# Fitting a helical minibinder to a LuxR family regulator

This site asks one small protein to satisfy two kinds of chemistry. The target, a LuxR family transcriptional regulator from Pseudomonadota, presents greasy loop residues alongside helices where an aromatic ring sits among charged and polar side chains. The binder has 84 residues to cover both.

Target sequence: MNFTQWQDLQLQGLLTATTEDDLFAVLSAAARDLGFEYCAYGLRMPLPVSNPKVYMRNNYSPHWQERYARLNYVRVDPTVAHGMKSVLPLVWTDKVFDQCQEFWEDARHHGLRVGWAQSSYDARGVGGLLTLARSHDRLSESELRDHSLKMSWLVQVAHEGMTRVVSIAAPSGPALTARELEVLRWTADGKTSGEVGQIMHISERTVNFHVNNALAKLGAVNKTAGVVKAAMLRLL

Starting binder: SRDPVLAEFARVLLALAEEVGYPVALVRRLARELAKEADVNLEYAEDIAEYGREARARGDREDMEEALNYGIEHILQVLERARQ

Co-folded model of the target and the binder:
Amino acid sequence: MNFTQWQDLQLQGLLTATTEDDLFAVLSAAARDLGFEYCAYGLRMPLPVSNPKVYMRNNYSPHWQERYARLNYVRVDPTVAHGMKSVLPLVWTDKVFDQCQEFWEDARHHGLRVGWAQSSYDARGVGGLLTLARSHDRLSESELRDHSLKMSWLVQVAHEGMTRVVSIAAPSGPALTARELEVLRWTADGKTSGEVGQIMHISERTVNFHVNNALAKLGAVNKTAGVVKAAMLRLL
Amino acid sequence: SRDPVLAEFARVLLALAEEVGYPVALVRRLARELAKEADVNLEYAEDIAEYGREARARGDREDMEEALNYGIEHILQVLERARQ
């Protein structure tokens, strides 16, 4: 299969996938075609600011998946850190992992000995990271030259496809914030917006901002309906 | 006029991003894209800016993060509508 035929096959699969599982099946098959046993794809949204939403798929062993999560390895994984700073590809070397040798030894024990990663970003601040890994056969300069265009192209197409399917599956309606709940509780206690502002040490304008956002999230037409609905939902 | 409102909105969001350790370069880029759009709810941008200024004055990290979150979300919603 030539490069163009290979690209057409991957593009067709990514354009027709409607779920994360279907999309990842295409990605993992493409990874195997390129000589990699393991494939991981992560997508990080720009929001919420405090803890951006992350979507993750991989075909690592269940034991490694559990261990990675339990030990919170995402915080120390240098390929994640690199992907946040640069869209240039990163080949796994001992130097890359020299500040996290326990992680490196652990990953190698689970068959993740040869690897490559590259991130992608779009104008909205959505970030993606594709990781390709295998247990054997060093990634030579010759292999990189032969496959680098396919690998980098796959990064971009995966970014577009995964962003689309995640957006389709996204649940509607964000939760009330702590401030929105606080304002509703004072309102239920009979306080005016001016009184709430004095209690919370914020302007009446900011109180009204929180009320209006809470009402919109609750689908309520006024404060009274909002307080009743929040109480019925046991949010107060 | 809309220019002072959007300039202040951007200034507040950039300050919030710096304070909470959110990527300032991304916020700057989003603010520039917002400035190109005509259909922006300026009153809502002002509301967010006031919340952000109050959060900064109090040093309240949670409020600063929430104000920034509302600001970024507002920009993204405007940009999404513009692409339709």

Binder helices 3 and 4 face target R179 and the stretch from S203 to N213, while helix 4 also lies along target L47 and V49. All structures and binding outcomes here are computed, not measured. Each variant is built on, and compared with, the working design, meaning the best so far.

## 1. E66Y

Binder E66, in helix 4, rests against target T177. After E66Y, the binder is predicted to bind more loosely. The tyrosine reaches target R179 and hydrogen-bonds to the A178 backbone, but helix 3 loses polar links to target R205 and S203. Those losses may outweigh the local gain.

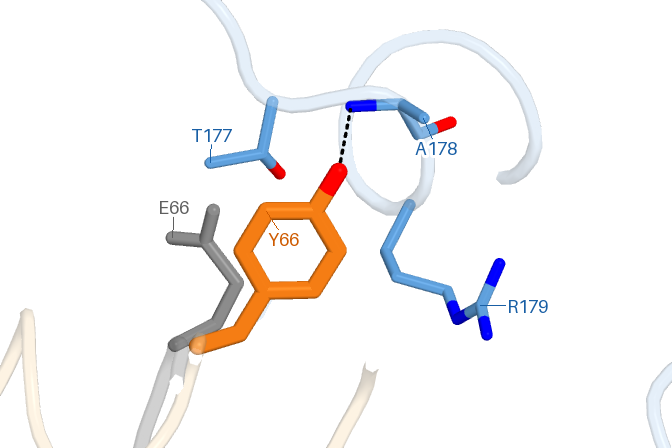
E66Y beside target T177, A178 and R179, with the old side chain gray, the new one orange and target residues blue. Dashes in these pictures mark polar contacts in a single prediction; a bond that most other predictions lack is treated as absent in the text.

## 2. Y51T and I72V

Binder Y51, in helix 3, lies against target T206, F209 and H210; I72, in helix 4, touches target L47. The pair is predicted to bind worse. T51 keeps only F209, V72 has no steady partner, and the binder shifts. Both smaller side chains plausibly leave gaps.

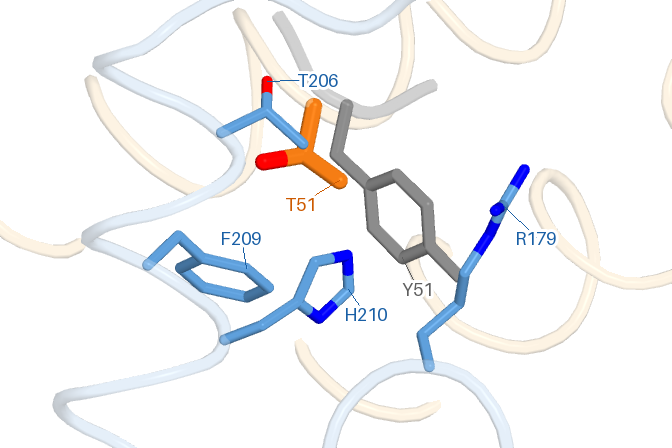
Y51T with target R179, T206, F209 and H210.

## 3. Y51I and I72E

The same binder positions, facing target F209 and L47, now receive isoleucine and glutamate. Given these, the binder is expected to bind far worse. No reliable placement emerges. Losing the ring and putting a charge beside leucine could each contribute.

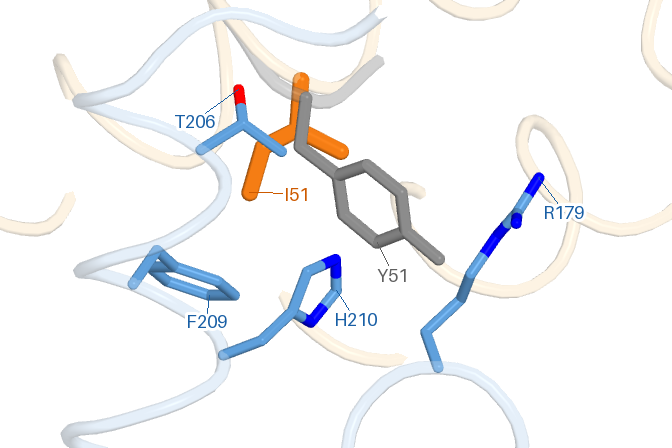
Y51I with target R179, T206, F209 and H210.

## 4. Y44M and L76E

Binder Y44, in helix 3, contacts target F209 and hydrogen-bonds to N213; L76, in helix 4, meets target L47 and R124. Predicted affinity decreases. Methionine retains F209 but loses the hydrogen bond, while E76 finds no lasting contact. Either loss could explain the decline.

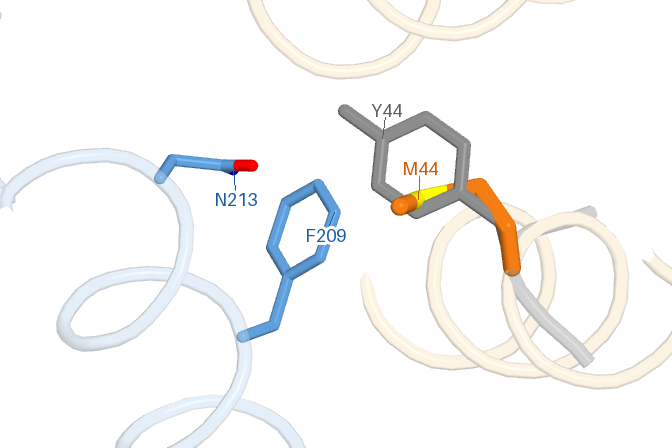
Y44M with target F209 and N213.

## 5. E50D and E73P

Binder E50 hydrogen-bonds to target S203 and leans on R205, while E73 touches target L47. Modelled binding falls far behind the working design, and the complex has no dependable arrangement. Proline probably disrupts helix 4, though the shorter acid in helix 3 may also matter.

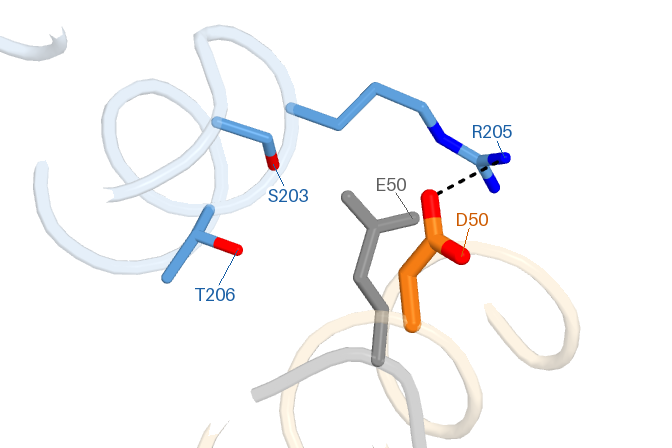
E50D with target S203, R205 and T206.

## 6. D63W

Binder D63, in helix 4, forms a salt bridge with target R179. With tryptophan here, the predicted hold is tighter. The ring lies against target R179 and I202, and binder E66 picks up a salt bridge to R179. The binder shifts, giving up its Y22 and L26 contacts. Broader packing with the charge pairing preserved may explain the gain. D63W enters the working design.

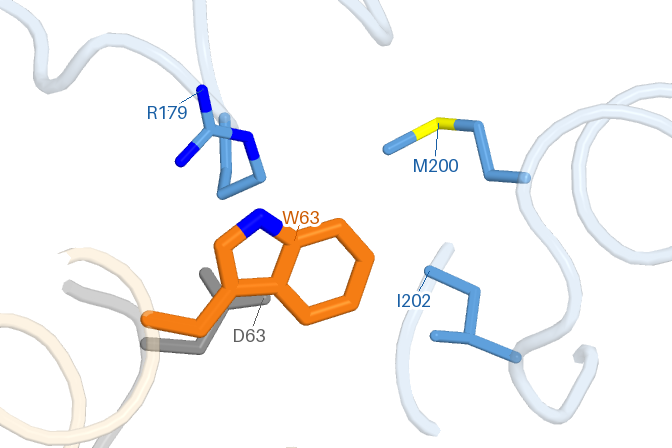
D63W with target R179, M200 and I202.

## 7. D47G

Binder D47, in helix 3, pairs with target R205 and touches F209. After D47G, the binder is predicted to bind about as before. Glycine only grazes those residues, while binder Y22 and L26 regain their contacts. The salt bridge appears dispensable, or its loss is offset. The working design keeps D47.

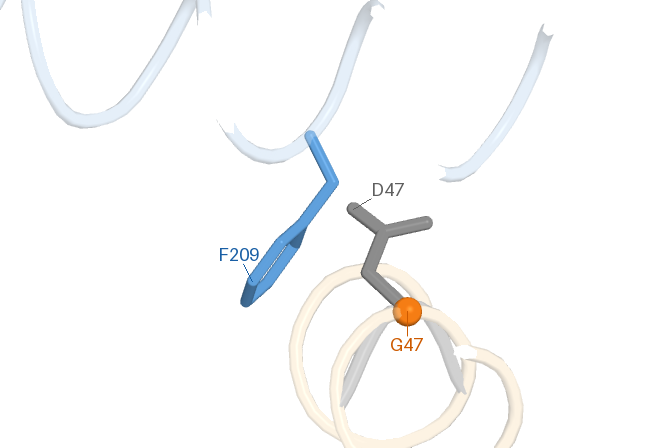
D47G near target F209, with the old binder laid onto the new pose.

## 8. D47Y

The same aspartate, beside target R205 and F209, becomes tyrosine. This is expected to make the binder bind worse. The ring contacts both residues, but the salt bridge goes and the binder moves. Since glycine is tolerated, bulk is a likelier problem than lost charge.

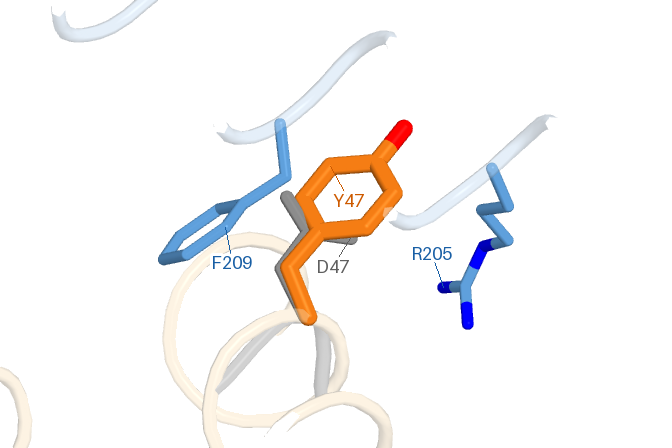
D47Y with target R205 and F209, the old binder overlaid on the new pose.

## 9. E46D and Y70V

Binder E46, in helix 3, pairs with target R205. Y70, in helix 4, hydrogen-bonds to target T177, E180 and H210 and lies against F209 and N213. With both substitutions, the binder is predicted to bind much worse. Its position becomes uncertain. Valine lacks tyrosine's reach and hydroxyl, making it the stronger suspect, although it is not tested alone.

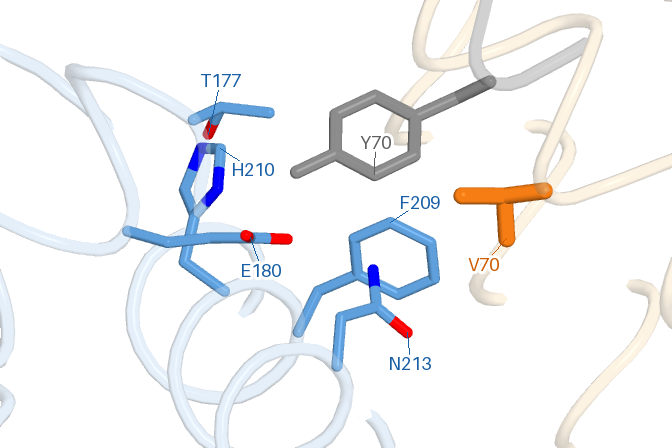
Y70V with target T177, E180, F209, H210 and N213.

## 10. E46W and D47I

Both binder acids form salt bridges with target R205, and D47 also touches F209. Computed affinity drops sharply, with no trustworthy docking. Hydrophobic bulk in place of both acids may crowd the arginine and leave its charge poorly compensated.

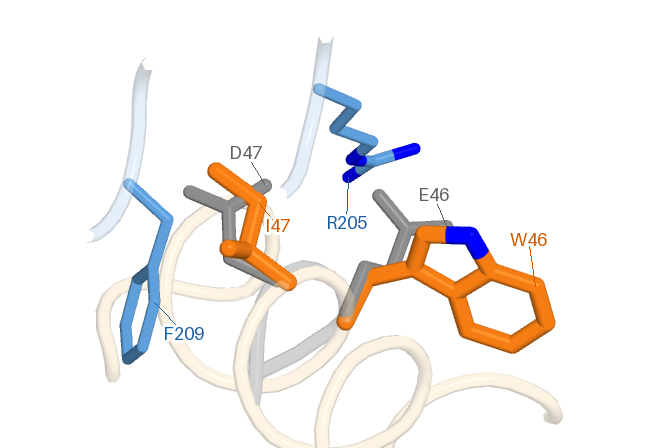
D47I and E46W near target R205 and F209, with the variant laid onto the earlier design's pose.

## 11. Y44H

Binder Y44 lies against target F209 and N213, hydrogen-bonding to the latter. Predicted binding by the histidine variant trails the working design. The binder shifts, and H44 retains only F209. As with methionine, the missing link to N213 is a plausible cost.

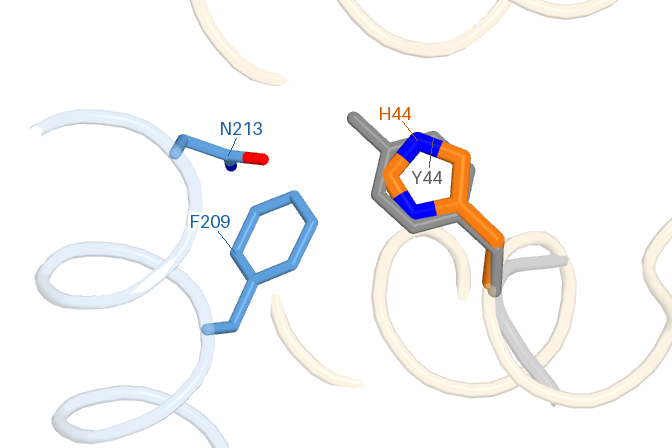
Y44H with target F209 and N213, the old binder superimposed on the new pose.

## 12. Y44D and E46D

Binder Y44 spans target F209 and N213, and E46 pairs with target R205. With aspartate at both, the expected hold is looser. D44 has no steady contact, and binder E50 loses its bonds to target S203 and R205. D46 keeps the salt bridge and adds a backbone hydrogen bond, which casts suspicion on the lost tyrosine, both here and in variant 9.

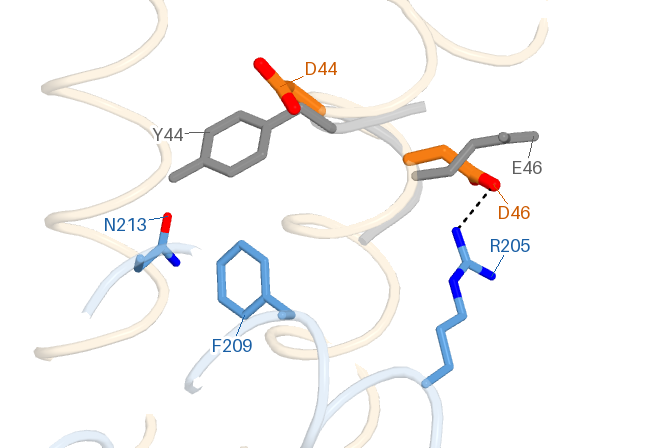
Y44D and E46D with target R205, F209 and N213.

## 13. R29V and W63D

Binder R29, in helix 2, has no steady target contact; W63 covers target R179 and I202. After these substitutions, the binder is predicted to bind more tightly. D63 recovers its salt bridge, and V29 brushes target Y121 and D122. As the binder shifts, its Y22 returns to target P46 and V49, and its P23 meets target R44.

Both substitutions are carried forward, leaving R29V as the only difference from the start. Valine therefore appears beneficial, perhaps by letting helix 2 settle closer, since its own contacts explain little.

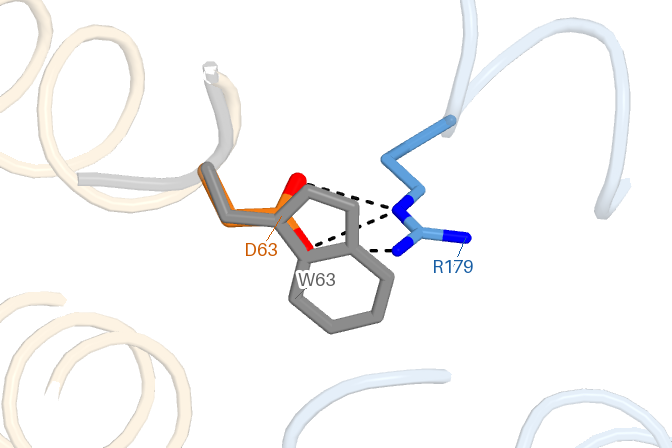
W63D beside target R179, with the old binder laid onto the new pose.

## 14. Y51Q and L76N

Binder Y51 covers target T206, F209 and H210, while L76 sits against target P46, L47 and R124. The pair is predicted to bind far worse. Q51 retains only F209, and N76 merely skims the target loops. Polar amides seem poor replacements for these packing surfaces, though their separate costs are unknown.

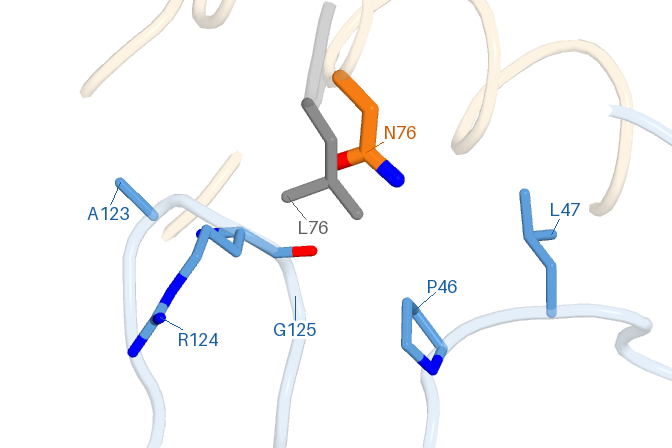
L76N with target P46, L47, A123, R124 and G125.

## 15. V24T and E66Y

Binder V24, in helix 2, shares a backbone hydrogen bond with target M84. E66 hydrogen-bonds to target T177 but sits near the like charge of E180. Given both substitutions, the binder is expected to bind better, and both are kept. T24 preserves the backbone bond, Y66 lies against target T177 and R179, and binder E62 gains a salt bridge to R179.

Relieving repulsion may help, and this time helix 3 is spared the losses seen in variant 1. Because E66Y alone fared worse there, any benefit probably depends on V24T, R29V or both.

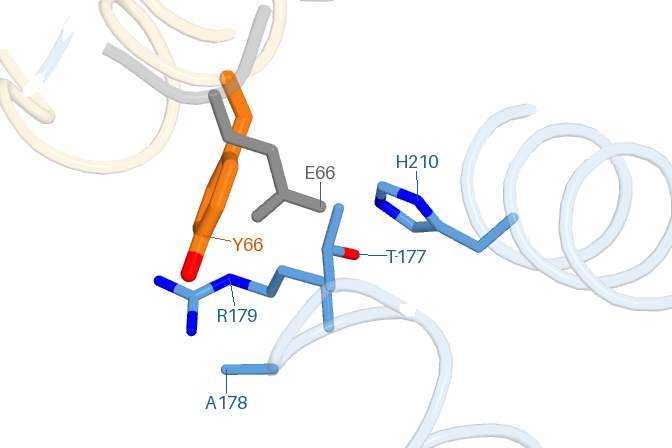
E66Y with target T177, A178, R179 and H210.

## The resulting design

The best design carries V24T, R29V and E66Y. It is predicted to bind far better than the start, with a confidently modelled interface.

Final binder: SRDPVLAEFARVLLALAEEVGYPTALVRVLARELAKEADVNLEYAEDIAEYGREARARGDREDMEYALNYGIEHILQVLERARQ

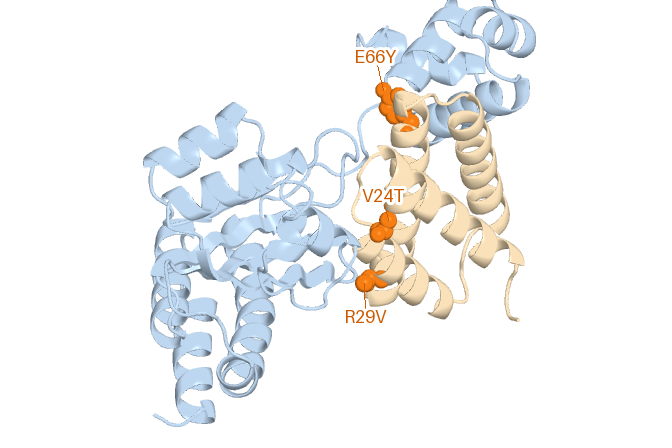
The final complex, target pale blue and binder pale orange, with side chains that differ from the start shown as orange spheres.

## What this target wants

The predictions favor tyrosines at binder positions 44, 51 and 70, surrounding target F209 and reaching its polar neighbors. Every variant replacing one fares worse, although only position 44 is tested alone. They also favor hydrophobic I72 and L76 against target L47, on evidence from paired substitutions.

Near target R205, the predictions favor retaining acidic side chains, though position 47 tolerates glycine. Target R179 accepts either aspartate or tryptophan at binder position 63; the best design meets it with E62, D63 and Y66, the last apparently dependent on context. At helix 2, valine is favored over arginine at position 29, and the best model places binder residues 22–26 against target R44, M84 and Y121.

The changes to avoid, by these predictions, are bulk at binder position 47, smaller replacements for the three central tyrosines, polar groups at 72 or 76, and probably proline within helix 4.